Mutating a nanobody against the BRCT domain of DNA ligase

The target is the BRCT domain of DNA ligase from Streptococcus pneumoniae.

Target sequence: VADAALSGLTVVLTGKLERLKRSEAKSKLESLGAKVTGSISKKTDLVVVGADAGSKLQKAQELGIQVRDEAWLESL

Starting nanobody, numbered sequentially along the chain: QVQLQESGGGLVQAGGSLRLSCAAAGRTSSISFVGWFRQAPGKEREFVGTMFLSSGITYYADSVKGRFIISRDNAKNTVYLQMNSLKPEDTAVYYCAAQDLNALRPRGAYYWGQGTQVTVSS

Backbone model:
């Protein structure tokens, strides 16, 4: 069930996380089926933003890519 | 569906302030964020700032940081953009946008308002 939540999605994790370590956040996304990548592209399905995500958040929203914050990730 | 409507635009002298409102209607309980964007004549639409509704955390473009403040009133399903220390460069049509928290599959589209004009004179 948890594996289906993000299965097949390409996810970028950006900015400074306040509650999770970056490695923990990446592992959580991967355990839910996501492919975590380092840069935003046309193939990116979701950007998870932390503090100081500035230009990458701006890019994602200008491209119409779905965005979520750390609180959403923790709720999964 | 979610419908967004901006209001509060107008003419203001440089150095002045305006507060824009983004009122949401429809299935508002699942909105993930409210973002503010603006588009000046002859330019591409640019990001202004956003508030994630789950956390209340805000993000701002560098050009407005320290001058613009996003806030909300959950009872009214409304997000505000308080614009202080306005400059002629802030002149644009301002839009709010939102995305559905639950619409990862298929990839969900942004919902956009119709825009409100802000004109800052020197």
């Amino acid at each position: 069930v948890a594996d289906a939540a993000l299965s097949g999605l390409t996810v970028v994790l950006t900015g400074k996380l306040e509650r999770l370590k970056r490695s923990e956040a990446k592992s959580k996304l991967e355990s839910l089926g996501a492919k975590v990548t380092g840069s935003i592209s046309k193939k990116t399905d979701l950007v998870v933003v932390g503090a100081d995500a500035g230009s990458k958040l701006q890019k994602a929203q200008e491209l119409g890519i779905q965005v979520r914050d750390e609180a959403w990730l923790e709720s999964l | 569906q979610v419908q967004l409507q901006e209001s509060g635009g107008g003419l203001v002298q440089a150095g002045g302030s305006l507060r824009l409102s983004c009122a949401a209607a429809g299935r508002t309980s699942s909105i993930s964020f409210v973002g503010w964007f603006r588009q000046a004549p002859g330019k591409e639409r640019e990001f202004v700032g956003t508030m994630f509704l789950s956390s209340g955390i805000t993000y701002y473009a560098d050009s407005v940081k320290g001058r613009f403040i996003i806030s909300r009133d959950n009872a009214k399903n409304t997000v505000y953009l308080q614009m202080n220390s306005l400059k002629p460069e802030d002149t644009a049509v301002y839009y709010c946008a939102a995305q559905d928290l639950n619409a990862l599959r298929p990839r969900g589209a942004y919902y956009w308002g119709q825009g409100t004009q802000v004109t800052v004179s020197s």

Every structure here, and every gain, loss or lack of change, is computed rather than measured.

What does F33D do in the binder's CDR1? Predicted binding stays about the same, so the starting design remains the reference, the best design so far. Phe33 rests against the target's Val67, while Asp33 only grazes Val67 and Gln61. The binder's Gln99 and Tyr110 gain hydrogen bonds to target Arg68 and Gln61, respectively, which may offset the lost packing.

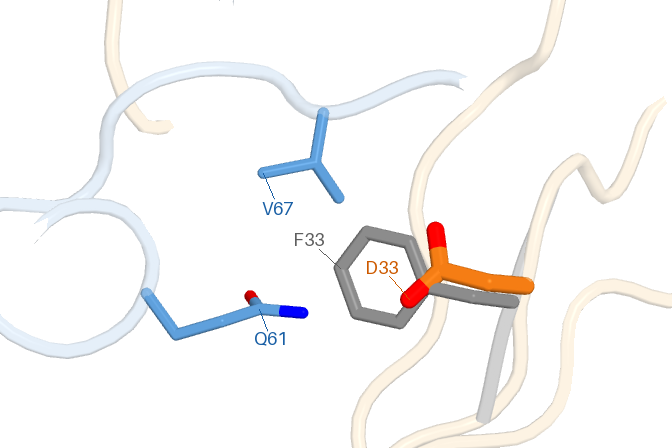
F33D, with the old side chain in gray, the new one in orange, and target Gln61 and Val67 in blue. The close-ups each come from a single predicted structure, whose polar contacts are dashed; the text follows the consensus of the predictions, so the two can differ.

How does R107Q in CDR3 fare? The modelled interaction is essentially unchanged, and the mutation is not kept. Arg107 hydrogen-bonds to the backbone of target Thr44, whereas Gln107 finds no lasting partner. Binder Tyr110 gains packing against target Ile65, and the arginine's bond seems dispensable in this design.

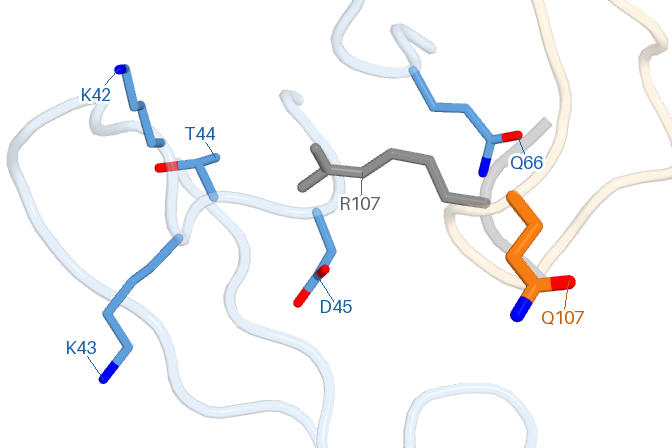
R107Q beside target Lys42, Lys43, Thr44 and Asp45.

What happens with R105W/Y110I, both in CDR3? This is a far poorer predicted binder. In the reference, Arg105 hydrogen-bonds to the target backbone at Ser7, and Tyr110 does so at Ile65 while lying against Gln61 and Gly64. The variant cannot be placed reliably on the target, so neither mutation can be singled out.

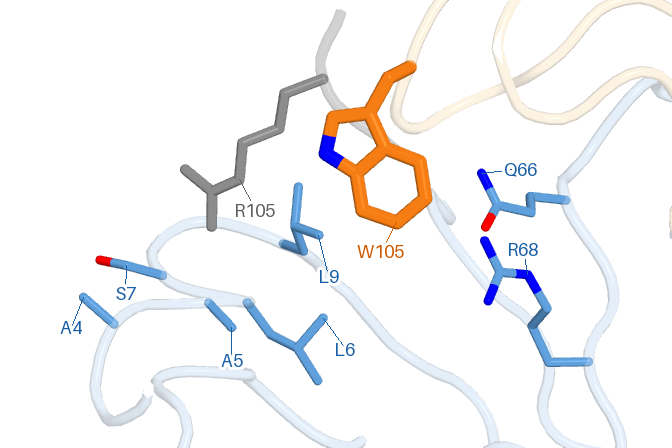
R105W among target Ser7, Leu9, Gln66 and Arg68.

What about F52Q/A103H, spanning CDR2 and CDR3? The calculation strongly disfavors the pair. Phe52 sits against target Val49, Leu57, Val67, Arg68 and Asp69, while the backbone of binder Ala103 hydrogen-bonds to target Gln66. Polar glutamine plausibly suits Phe52's partly hydrophobic patch poorly, but the variant has no dependable binding geometry, and histidine may also contribute.

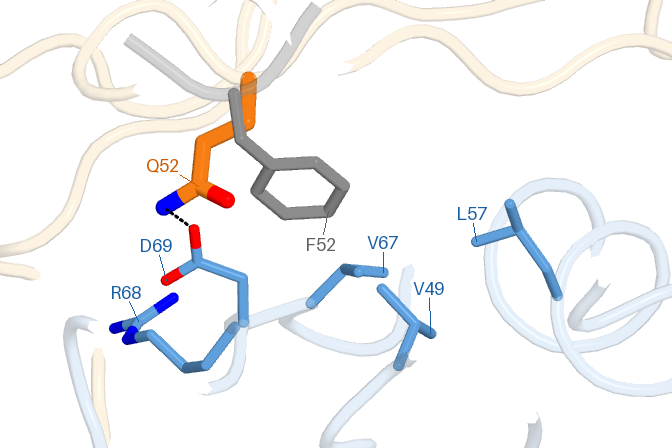
F52Q facing target Val49, Leu57, Val67, Arg68 and Asp69.

How does Y59E/R107Y compare? By the model, it is less likely to bind. Tyr59 in CDR2 covers target Val49, Gly50, Ala51 and Leu57 and hydrogen-bonds to the Gly50 backbone, while binder Arg107 reaches target Thr44. Putting a charge on the tyrosine's nonpolar patch may be costly, though the mutations are not separated and the new contacts are uncertain.

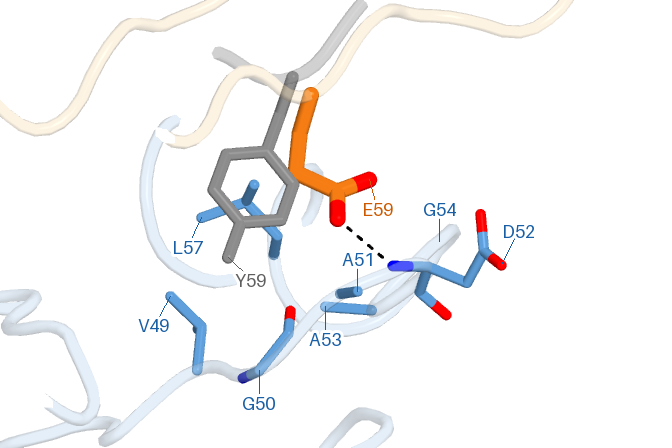
Y59E near target Val49, Gly50, Ala51 and Leu57.

What comes of F33N/N102R, in CDR1 and CDR3? The modelled interaction gets stronger, and this becomes the reference. Asn33 trades the ring's packing for light contact with target Gln61 and Val67, and Arg102, like the asparagine before it, only brushes target Arg68. Elsewhere, binder Gln99 gains a hydrogen bond to the target's Ile65 backbone, and binder Tyr110 to target Gln61. The benefit may be indirect and cannot be assigned to either mutation.

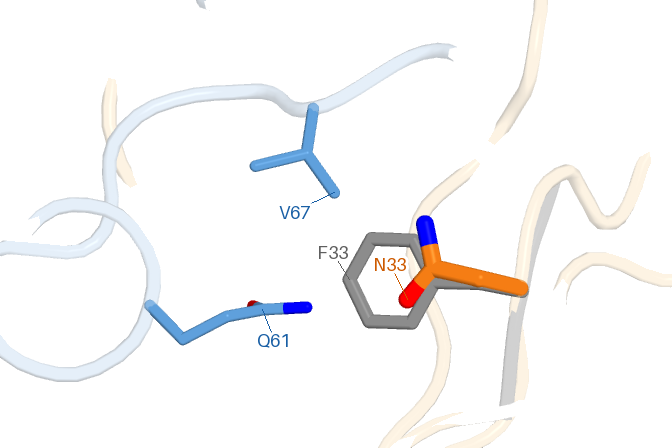
F33N next to target Gln61 and Val67.

What does A103I do in CDR3? It gives a better predicted binder and is carried forward. The residue's backbone hydrogen bond moves from target Gln66 to Arg68. Binder Arg107 gains a bond to the target's Ser41 backbone, while binder Ser54 loses its bond to target Asp69. The branched side chain may help by adjusting the loop's shape, since it shows no new packing of its own.

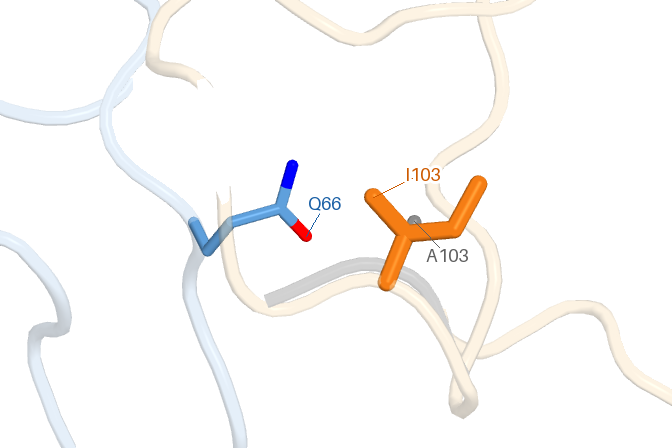
A103I alongside target Gln66.

And Y110D, further along the same loop? The calculation favors it, and it joins the reference. Tyr110 hydrogen-bonds to the side chain and backbone of target Gln61 and leans on Gly64. Asp110 instead bonds to target Gln66. A carboxylate is a good acceptor for a glutamine amide, which may make the smaller residue a better fit.

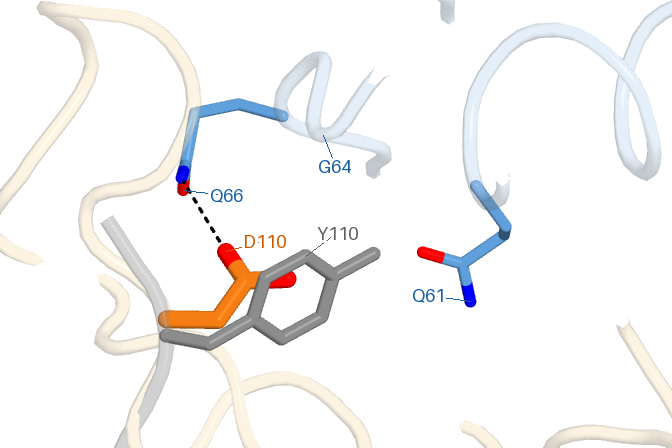
Y110D with target Gln61, Gly64 and Gln66.

What is the effect of F52Y/L101Y? The design is much less likely to bind, by the model. In the reference, Phe52 contacts target Val49 and Val67 through Asp69, and the backbone of binder Leu101 bonds to target Arg68. No trustworthy arrangement emerges for the variant. An added hydroxyl at 52 or a bulky ring at 101 could each disturb a close fit.

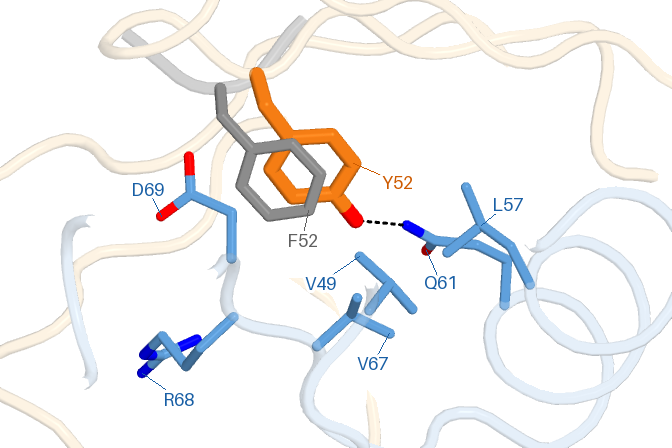
F52Y among target Val49, Leu57, Val67 and Asp69.

How does S32A/R107D turn out? The modelled interaction gets weaker. Ala32 in CDR1 preserves the serine's contact with target Arg68. Arg107 by now bonds to the target backbone at Ser41, Lys42 and Thr44 and lies against Lys42 and Ile65, but Asp107 holds none of this. Binder Arg105 also loses contact with target Gly8 and Leu9. The short aspartate is the likelier cause, although it is not tested alone and glutamine is tolerated in the starting design.

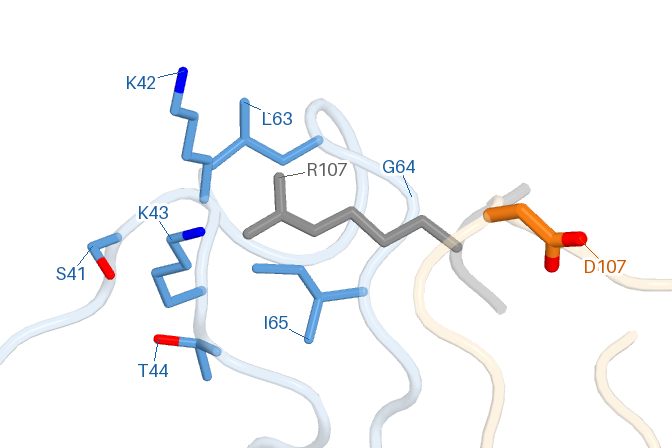
R107D beside target Ser41, Lys42, Thr44 and Ile65.

What about S55R/P106G, in CDR2 and CDR3? This is a better predicted binder and the new reference. Ser55 hydrogen-bonds to target Asp69, whereas the longer Arg55 lies against target Ala71 and forms a salt bridge with Glu74, despite the target's positive Arg19 nearby. Pro106 has no stable contact, and Gly106 only skims target Gly64 and Gln66.

Among other shifts, binder Phe52 regains target Leu57, and binder Ser32 exchanges contact with target Arg68 for a bond to the Val67 backbone. The salt bridge is an appealing explanation, but glycine's flexibility may matter too.

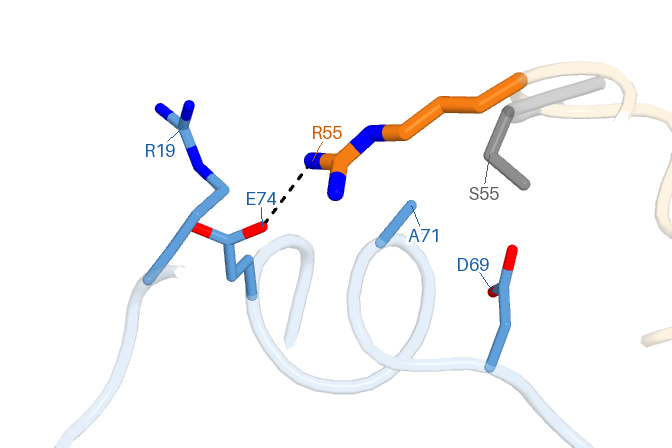
S55R near target Arg19, Asp69, Ala71 and Glu74.

What does F52L do on its own? The modelled interaction gets much weaker. Leu52 still touches target Val67 and Asp69 but gives up Val49, Leu57 and Arg68. The binder's framework Phe47 also loses target Glu62, and its Arg55 loses target Ala71. Hydrophobicity alone appears insufficient here, probably because it takes a broad ring to span the patch.

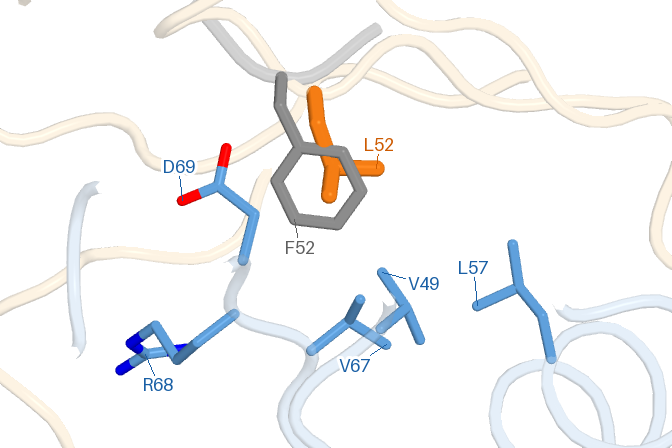
F52L facing target Val49, Leu57, Val67, Arg68 and Asp69.

How does Y59L/R105K fare? It is heavily disfavored by the calculation. Leu59 retains target Leu57 but loses Val49 and the hydrogen bond to Gly50. Lys105 lies against target Leu9 and Asp45 without arginine's bonds to the Ser7 and Gly8 backbone. Both mutations remove hydrogen bonds to the target's main chain, so either could be responsible.

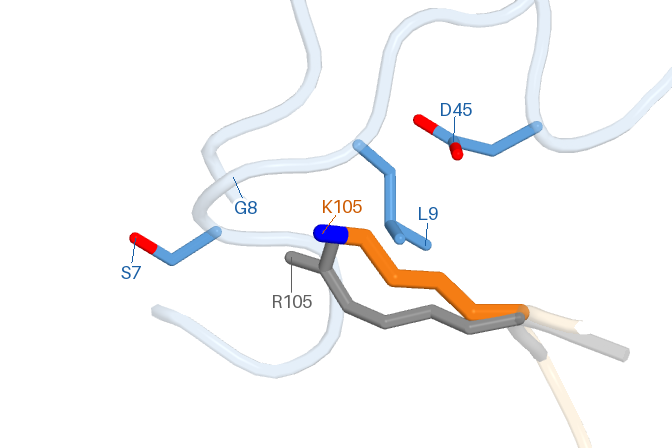
R105K with target Ser7, Gly8, Leu9 and Asp45.

What happens with S32Q/F52Y? The result is a much poorer predicted binder. Ser32 bonds to the backbone of target Val67, a residue that binder Phe52 also covers, and the variant's placement is too uncertain to read new contacts. Both pairs containing F52Y fare badly, which casts suspicion on the hydroxyl without isolating it.

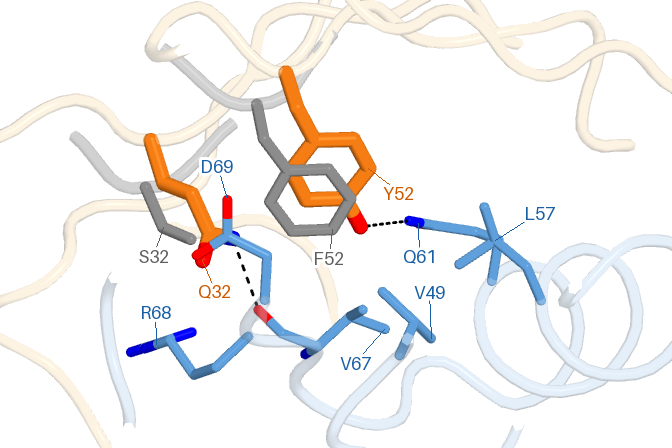
S32Q/F52Y around target Val49, Leu57, Val67 and Arg68.

What does Y59T change? The model makes binding far less likely. Thr59 touches target Leu57 but loses Val49 and the Gly50 backbone bond, while binder Ser32 and Phe47 lose their bonds to target Val67 and Glu62. Threonine has a hydroxyl too, but is presumably too short to put it where tyrosine does.

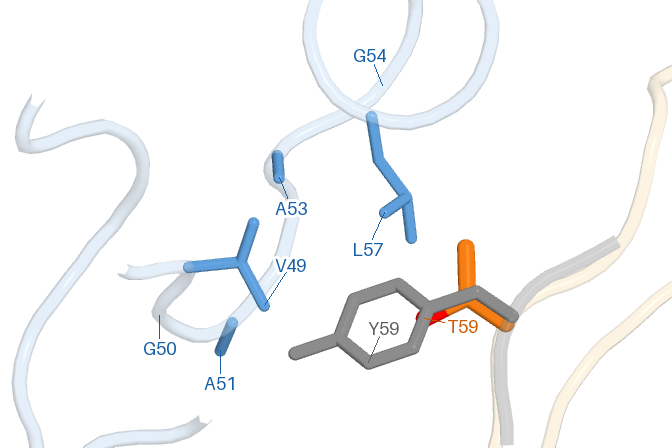
Y59T near target Val49, Gly50 and Leu57.

And N33Q/R105L? The modelled interaction weakens sharply. Gln33 forms hydrogen bonds to target Gln61 and the Val67 backbone, where Asn33 makes only glancing contact. Leu105, however, loses the arginine's hold on target Ser7, Gly8 and Leu9, and other contacts shift in both directions. Leucine's inability to donate side-chain hydrogen bonds may outweigh the gains, though Gln33 could also unsettle its neighbors.

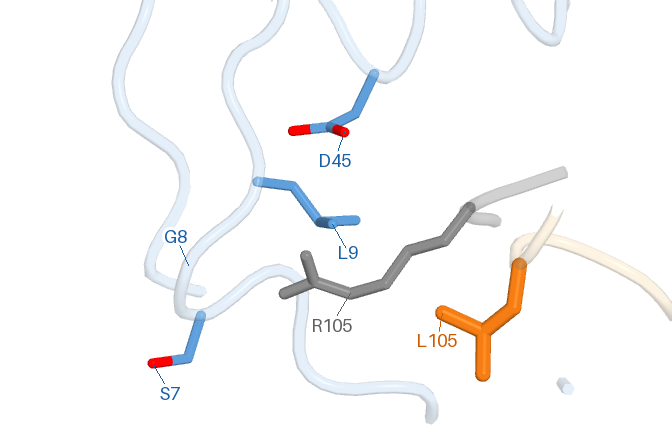
R105L beside target Ser7, Gly8, Leu9 and Asp45.

How does D110I compare? The calculation disfavors it by a wide margin. Ile110 rests on target Gly64 but cannot reproduce the aspartate's hydrogen bond to Gln66. Binder Ser32, Phe52 and Arg105 also lose contacts. Both tyrosine and aspartate form hydrogen bonds from this position, which suggests that it needs a polar group.

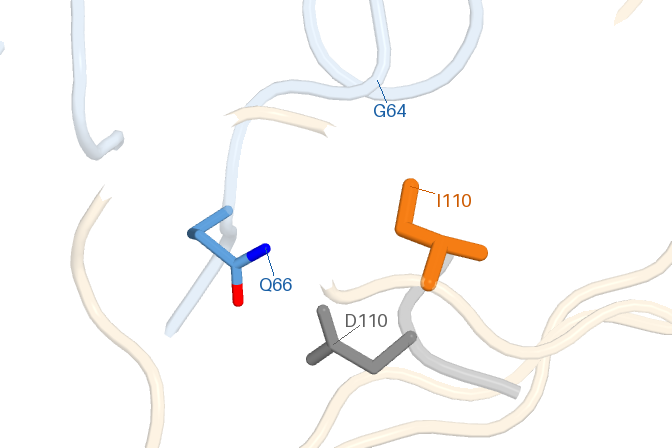
D110I next to target Gly64 and Gln66.

What does Y59R do? It gives a poorer predicted binder and is not kept. Arg59 preserves the bond to the target's Gly50 backbone and the contact with Leu57, but loses Val49. Binder Ser32, Phe52 and Ser54 also give up contacts. The setback is smaller than with threonine, consistent with both the hydrogen bond and the ring contributing.

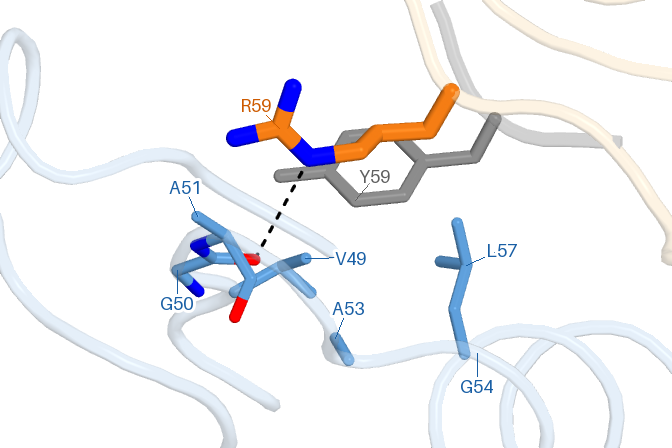
Y59R among target Val49, Gly50 and Leu57.

The best design overall carries F33N/S55R/N102R/A103I/P106G/Y110D. It is a far better predicted binder than the starting nanobody, and its interface is modelled with confidence.

Final sequence: QVQLQESGGGLVQAGGSLRLSCAAAGRTSSISNVGWFRQAPGKEREFVGTMFLSRGITYYADSVKGRFIISRDNAKNTVYLQMNSLKPEDTAVYYCAAQDLRILRGRGADYWGQGTQVTVSS

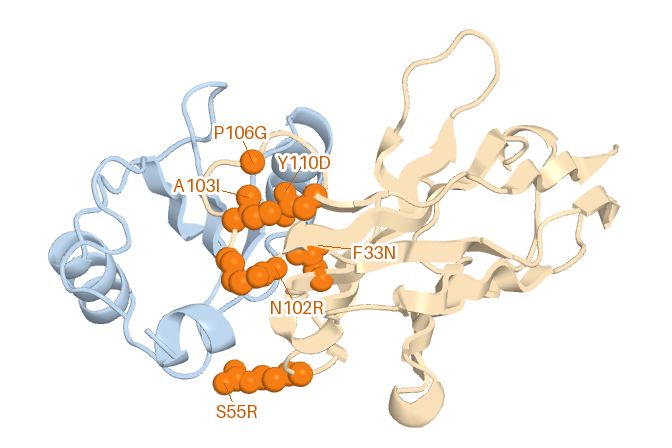
The final complex, with the target in pale blue, the binder in pale orange and the side chains that differ from the start as orange spheres.

For this target, the predictions favor aromatic CDR2 residues over the hydrophobic surface formed by its Val49, Leu57 and Val67. Binder position 52 does best with phenylalanine, and position 59 with tyrosine, which combines packing with a bond to the target's Gly50 backbone. The framework's Phe37 and Phe47, never mutated here, cover the target helix around Gln61.

Around that core, the predictions favor well-placed polar groups: binder Arg105 for the target's Ser7 and Gly8 backbone, and binder Asp110 for target Gln66. The CDR3 backbone holds target Arg68, with isoleucine preferred to alanine at binder position 103. Binder Arg55, which reaches target Glu74, is favored together with Gly106, as Asn33 is with Arg102. The clearest things to avoid are removing the ring at binder position 52 or 59 and putting a purely hydrophobic side chain at 110. Paired mutations also argue, less directly, against tyrosine at 52, aspartate at 107 and replacing Arg105.